# Substitutions in a nanobody designed against a Bacteroidota acylphosphatase

Target, acylphosphatase from Bacteroidota: MQQTVSIIISGKVQGVFFRQSTKEKALELGLTGKVSNLPDGTVHIVATGSPDALELLSAWCQQGPPKANVFSVTIEKLPLQVFEKFMIDRFK

Starting nanobody, numbered sequentially: QVQLQESGGGLVQAGGSLRLSCAASGFPFIPLGMGWYRQAPGKEREFVAWIRLLGRTKYADSVKGRFTISRDNAKNTVYLQMNSLKPEDTAVYYCARSDLNNPWDPDYWGQGTQVTVSS

Folding the sequences together gives this model.
């Protein structure tokens, strides 16, 4: 059964390869979706896949890549969204 | 600083209901797995119910259909709704944190709350 979640990560999480590492982890777990940096300094993930895979992604986010310092991870269920792949979402 | 605080225990007649709560505080992250365990006098502590971050559950056979575990991640709180209580359910009930996939070896325990079911 597929679900979609929003994950928001706070801390020293931008400029430390968090988005690229998230994409690699999500692909490893078979997840689709997107990851972006938000203007408030957080990282935002929208991911679709099995509940088991989504929980593993959330657990990974507590550590993040080696240079990150994660303060909090917040997860929220969303209405199901379909993605073709997992991508880094850039606004510019 | 890290704390699990159980509440809602008490004395209840057989066939009755109680709702236990476990408030988690001081943890750097919301617990990935949370469970309820119980210890009756003269017995080993035993698994009762367990819930994962996104709501998947597991129950001991002795409580299936009577007990329901749930969690409110916004309040960092886990609940155990206990219905159709029997004298055999009399025990100290503990809340505990576990890893995502290991309900059998929790790594942090609450102080416990007494549940007594009279016949």
């Amino acid at each position: 059964m597929q679900q979609t979640v929003s994950i928001i990560i706070s801390g020293k999480v931008q400029g430390v390869f968090f988005r690229q590492s998230t994409k690699e982890k999500a692909l490893e777990l078979g997840l689709t979706g997107k990851v972006s940096n938000l203007p408030d300094g957080t990282v935002h993930i929208v991911a679709t896949g099995s509940p088991d895979a989504l929980e593993l992604l959330s657990a990974w986010c507590q550590q993040g890549p080696p240079k990150a310092n994660v303060f909090s991870v917040t997860i929220e269920k969303l209405p199901l969204q379909v993605f073709e792949k997992f991508m880094i979402d850039r606004f510019k | 600083q890290v704390q699990l605080q159980e509440s809602g225990g008490g004395l209840v007649q057989a066939g009755g209901s109680l709702r236990l709560s476990c408030a988690a505080s001081g943890f750097p992250f919301i617990p990935l797995g949370m469970g309820w365990y119980r210890q009756a006098p003269g017995k080993e502590r035993e698994f009762v119910a367990w819930i994962r971050l996104l709501g998947r559950t597991k129950y001991a056979d002795s409580v299936k259909g009577r007990f329901t575990i749930s969690r409110d991640n916004a309040k960092n709180t886990v609940y155990l709704q206990m219905n159709s209580l029997k004298p055999e359910d009399t025990a100290v009930y503990y809340c505990a944190r576990s890893d995502l996939n290991n309900p059998w070896d929790p790594d942090y325990w609450g102080q416990g709350t007494q549940v007594t079911v009279s016949s």

All structures and effects on binding were computed, and none was tested experimentally.

## L54F

Binder L54, in CDR2, lay against target V5, P51, L54, E55, I75 and K77, with a backbone hydrogen bond to E55. Predicted binding strength for the L54F variant was far lower than for the starting design. No reliable binding mode emerged, possibly because the rigid ring fitted the site poorly.

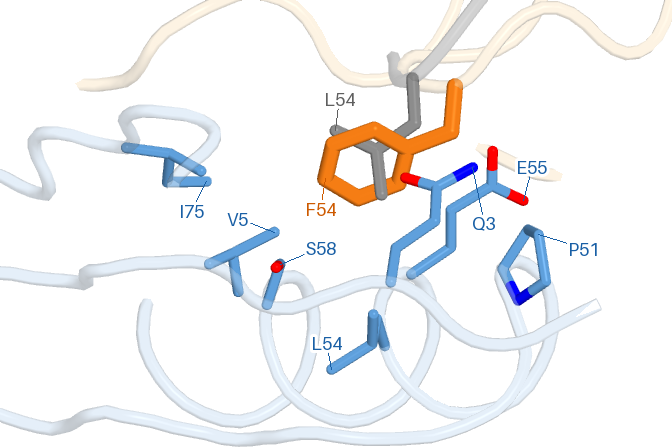
L54F near target V5, E55 and I75, with the old side chain gray, the new one orange and target residues blue. Each close-up shows one of several predicted models, with close polar atoms joined by dashes; the discussion ignores those that don't recur across predictions.

## L54F + R56G

This candidate paired the same phenylalanine with removal of the CDR2 arginine that formed a salt bridge to target D52. Introduced into the binder, L54F + R56G gave a severely compromised predicted affinity. The complex could not be modelled confidently, so glycine apparently did not help accommodate the ring.

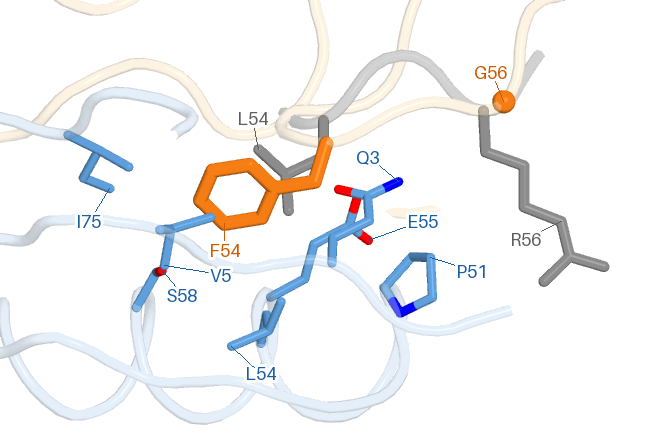
L54F + R56G, with target V5, P51, E55 and I75.

## L53K + L100D

Binder L53 (CDR2) touched target E55 and I75, and binder L100 (CDR3) touched target E55 and L56. Following L53K + L100D, the nanobody was predicted to bind much more weakly. Its placement became uncertain. Charges may have been costly at these nonpolar contacts, although neither substitution was isolated.

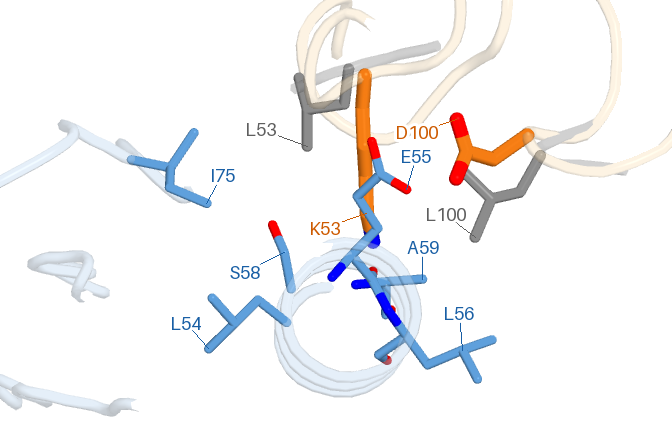
L53K + L100D laid onto the earlier pose, beside target E55, L56 and I75.

## R56N

Here only the arginine paired with target D52 was replaced. After R56N, the modelled binder held the target more loosely than the starting design did. Asparagine merely grazed target P51 and D52, presumably lacking the reach and charge to replace the salt bridge.

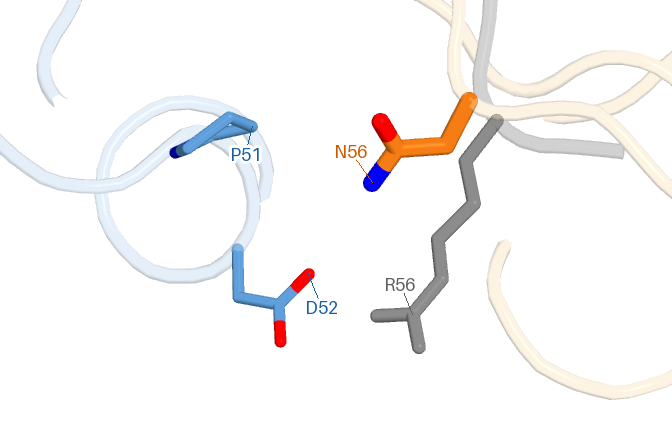
R56N beside target P51 and D52.

## D99G + P103L

Neither D99 nor P103, both in the binder's CDR3, had a steady target contact. With D99G + P103L, binding was predicted to improve, and this became the best design so far.

Binder L103 rested against target D52 and L56, while G99 made no lasting contact. The binder also shifted: its I30 gained a backbone hydrogen bond to target Q62, its L32 reached E55 and its L100 reached A59, whereas its F29 left Q62, V70 and S72. Added packing, loop flexibility or both could have helped.

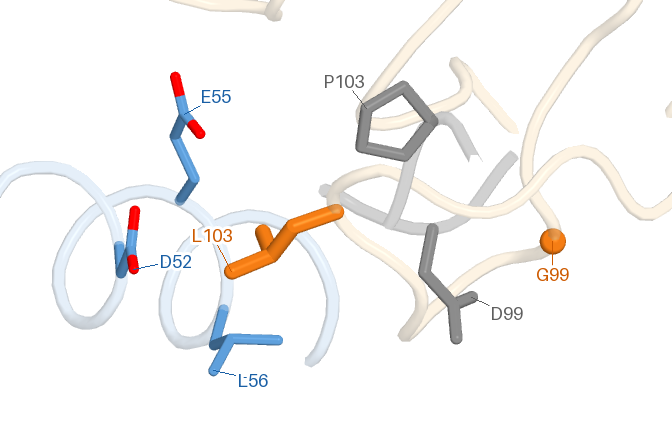
D99G + P103L near target D52, E55 and L56, with the old binder laid onto the new pose.

## L53V + L100I

Binder L53 touched target E55 and I75, and binder L100 now met target A59, Q62 and Q63. Computed binding strength for L53V + L100I was lower than for the best design so far. Of those partners, V53 kept only E55 and I100 only Q62, although binder F29 regained Q62. Branching nearer the backbone probably limited both side chains' reach.

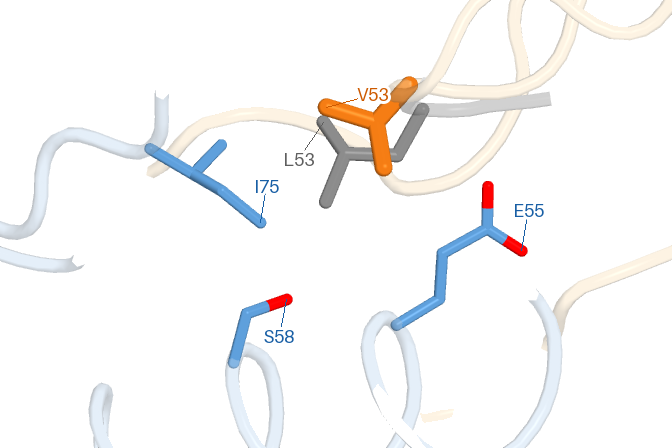
L53V beside target E55, S58 and I75.

## R52H

Binder R52, in CDR2, formed salt bridges with D52 and E55 on the target's helix. R52H gave a predicted affinity that was greatly reduced. No dependable pose remained, plausibly because the shorter, mostly neutral histidine could not span both carboxylates.

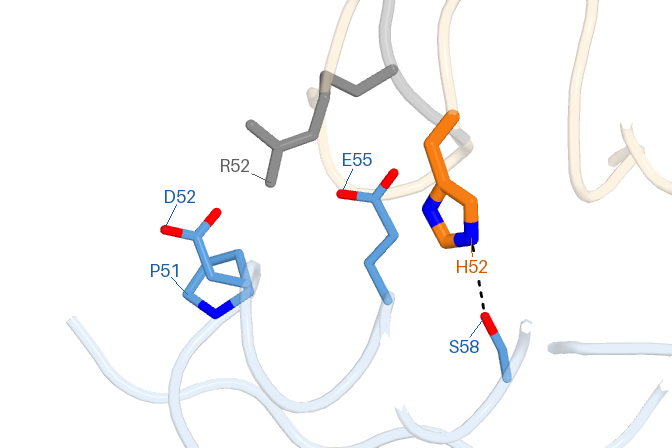
R52H beside target D52 and E55.

## L54M

Binder L54 now contacted target V5, E55, I75 and K77, with backbone hydrogen bonds to E55 and K77. Following L54M, the nanobody was expected to bind far more weakly. Methionine added contacts with target Q3 and L54 but lost I75 and the hydrogen bond to K77. Leucine's shape therefore seemed to matter beyond its hydrophobicity.

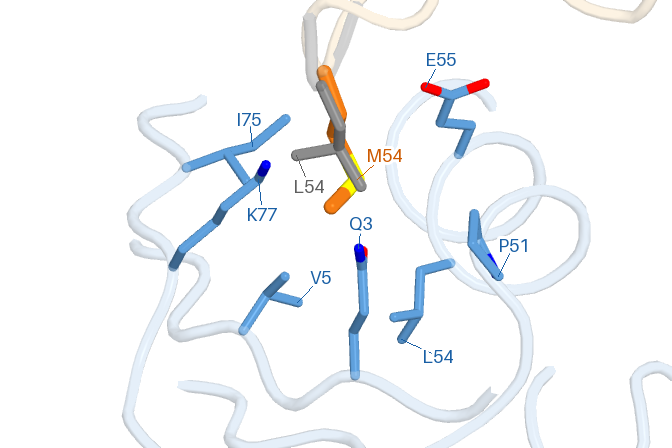
L54M among target Q3, V5, L54, I75 and K77.

## R52Y + L53K

These substitutions replaced the arginine bridging target D52 and E55 and the leucine against target E55 and I75. After R52Y + L53K, the predicted hold was far looser than that of the best design so far. The binder found no convincing orientation. Loss of the salt bridges might have sufficed, leaving lysine's share unknown.

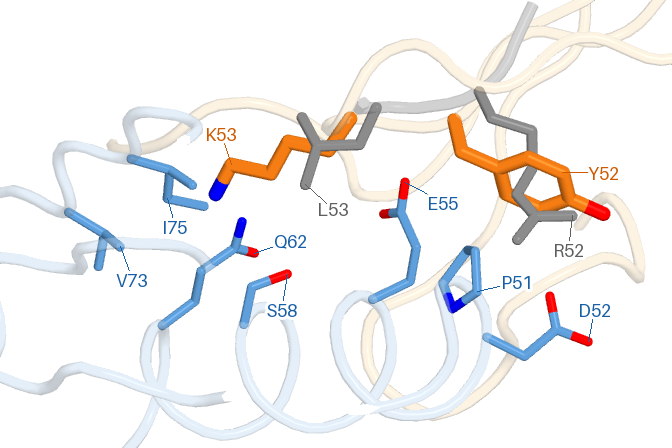
R52Y + L53K, with target D52, E55 and I75.

## I30Q + N101V

Binder I30 (CDR1) had a backbone hydrogen bond to target Q62, while binder N101 (CDR3) brushed target L56 and A59. Modelling indicated that I30Q + N101V would compromise binding. Q30 only skimmed target Q62, V73, T74 and I75, and V101 only L56. Binder L100 lost target A59, while binder F29 recovered its original contacts, suggesting a partial reversal of the earlier shift.

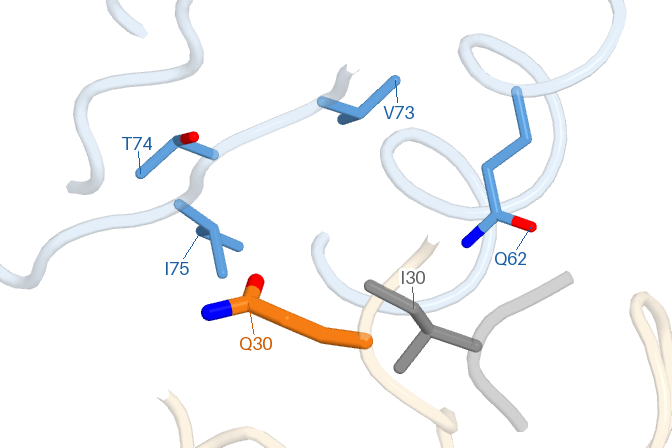
I30Q near target Q62, V73, T74 and I75.

## I30V + L54F

This candidate shortened the isoleucine bonded to target Q62 and enlarged the leucine seated among target V5, E55, I75 and K77. Predicted binding strength for I30V + L54F fell below that of the best design so far. V30 kept its bond. F54 still met target V5, E55 and I75 but lost both backbone hydrogen bonds, and binder L53 left target I75, pointing tentatively to the ring.

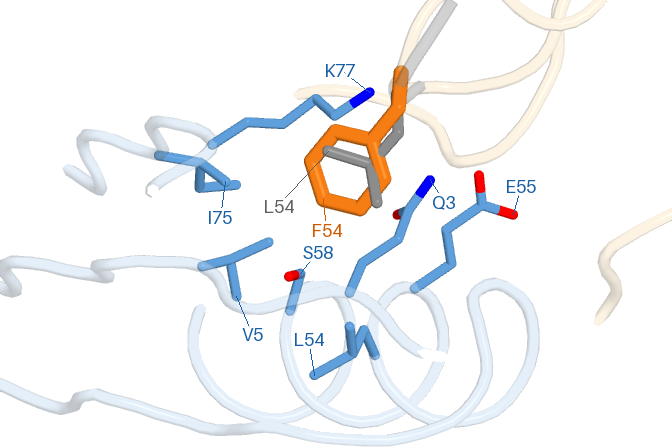
L54F among target V5, E55, I75 and K77.

## R52S + L54H

Binder R52 supplied the salt bridges to target D52 and E55, and binder L54 the packing around target V5 and I75. Introduced together, R52S + L54H gave a sharply diminished computed affinity. No trustworthy complex resulted, consistent with disturbing charge pairing and nonpolar packing at once.

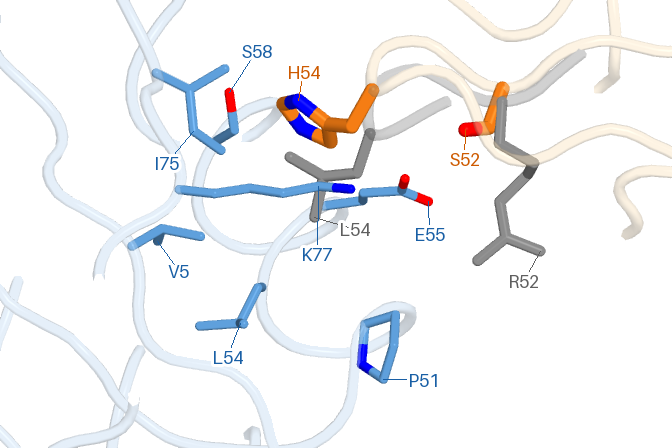
R52S + L54H laid onto the earlier pose, near target V5, E55 and I75.

## I30E + L103K

Binder I30 was bonded to target Q62, and binder L103 covered target D52 and L56. Following I30E + L103K, the nanobody was predicted to bind much more weakly. Its position was unresolved. Lysine might have paired with target D52, but stripping water from either new charge may have cost more.

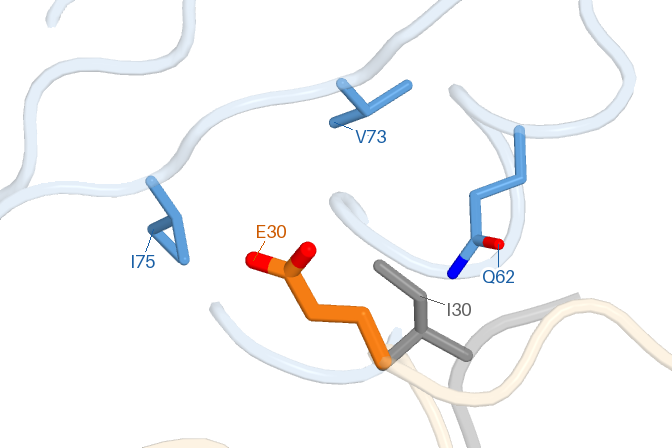
I30E laid onto the earlier pose, near target Q62, V73 and I75.

## P28R + S98A

Binder P28 (CDR1) and S98 (CDR3) lacked persistent target contacts. After P28R + S98A, the modelled binder held on more tightly than the best design so far, and both substitutions were carried forward. R28 grazed target Q62, A98 had no steady partner, and binder L32 gained target L56. These small changes did not clearly explain the result.

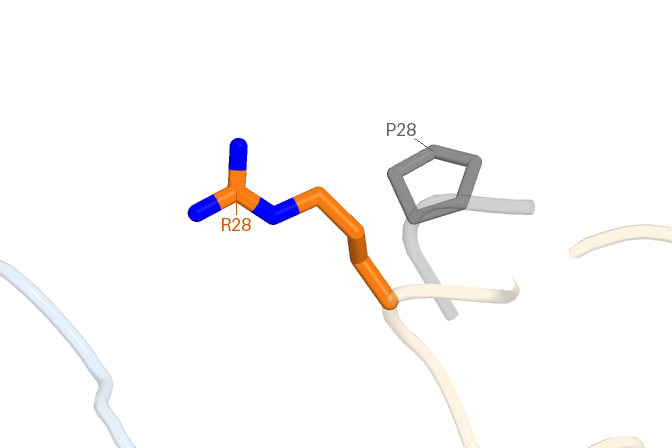
P28R, with no target residue close enough to be drawn.

## R56G + N101S

Binder R56 paired with target D52, and binder N101 now lightly touched target L56, A59, W60 and Q63. With R56G + N101S, binding was expected to be badly compromised. The salt bridge vanished, S101 brushed only target L56, and binder L53 lost target I75 and a backbone hydrogen bond it had acquired to E55. As with R56N, the missing charge was a likely contributor.

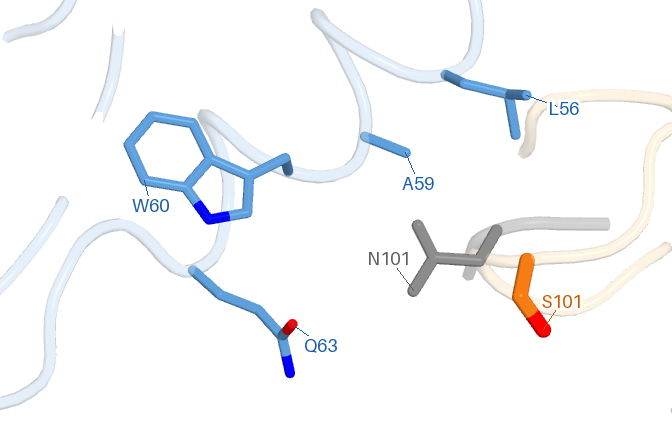
N101S near target L56, A59, W60 and Q63.

## N101M

The same lightly engaged asparagine was exchanged for methionine alone. Predicted binding strength for N101M was about level with the best design so far, and the substitution was not kept. M101 packed against target L56, A59 and W60, but binder L53 lost its backbone hydrogen bond to target E55, perhaps offsetting the gain.

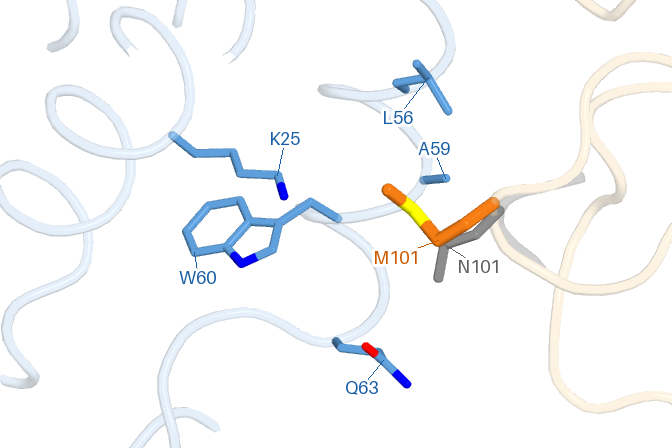
N101M near target L56, A59, W60 and Q63.

## N101Y

Tyrosine next replaced binder N101 at the edge of target L56, A59, W60 and Q63. N101Y gave an improved predicted affinity and was carried forward. Y101 lay against target A59, W60 and Q63 and hydrogen-bonded to Q63. Combining a broad ring with a polar group probably offered what methionine could not.

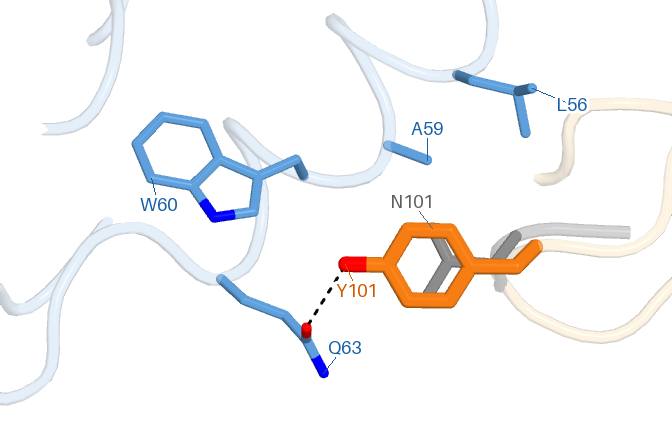
N101Y beside target A59, W60 and Q63.

## I30V

Binder I30 still made its backbone hydrogen bond to target Q62. Following I30V, the nanobody was predicted to bind about as strongly as before, and isoleucine was retained. Valine preserved the bond, supporting the inference that L54F had caused the loss in I30V + L54F.

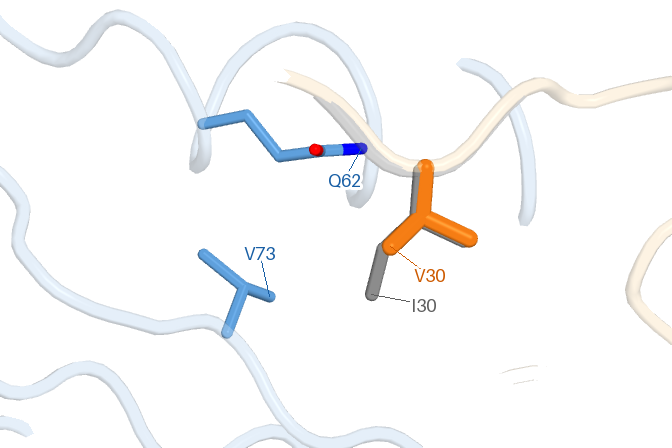
I30V near target Q62 and V73.

## The design with P28R + S98A + D99G + N101Y + P103L

The best design overall had a confidently modelled interface and was predicted to bind far more strongly than the starting nanobody.

Final sequence: QVQLQESGGGLVQAGGSLRLSCAASGFRFIPLGMGWYRQAPGKEREFVAWIRLLGRTKYADSVKGRFTISRDNAKNTVYLQMNSLKPEDTAVYYCARAGLYNLWDPDYWGQGTQVTVSS

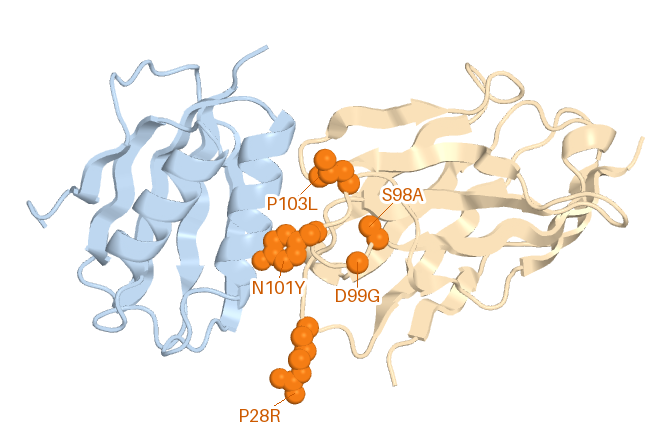
The final complex, with the target pale blue, the binder pale orange and side chains differing from the start as orange spheres.

## What the predictions favored

The predictions favored arginines at binder positions 52 and 56 facing the target's acidic D52 and E55, although only R52 kept clear salt bridges in the final model. Leucines were preferred at 53 and 54, the latter fitting between the target's helix and strand residues V5, I75 and K77.

Along that helix, the favored design used leucines at binder positions 32, 100 and 103 for packing and tyrosine at 101 against target W60 and Q63. Isoleucine or valine at 30 supported the backbone bond to target Q62. R28, A98 and G99 arrived in paired substitutions, so their individual value remained unknown.

The changes to avoid were removing either CDR2 arginine, reshaping binder L54 even with another hydrophobic residue and, on the weaker evidence of paired substitutions, placing charges at binder positions 30, 53, 100 or 103.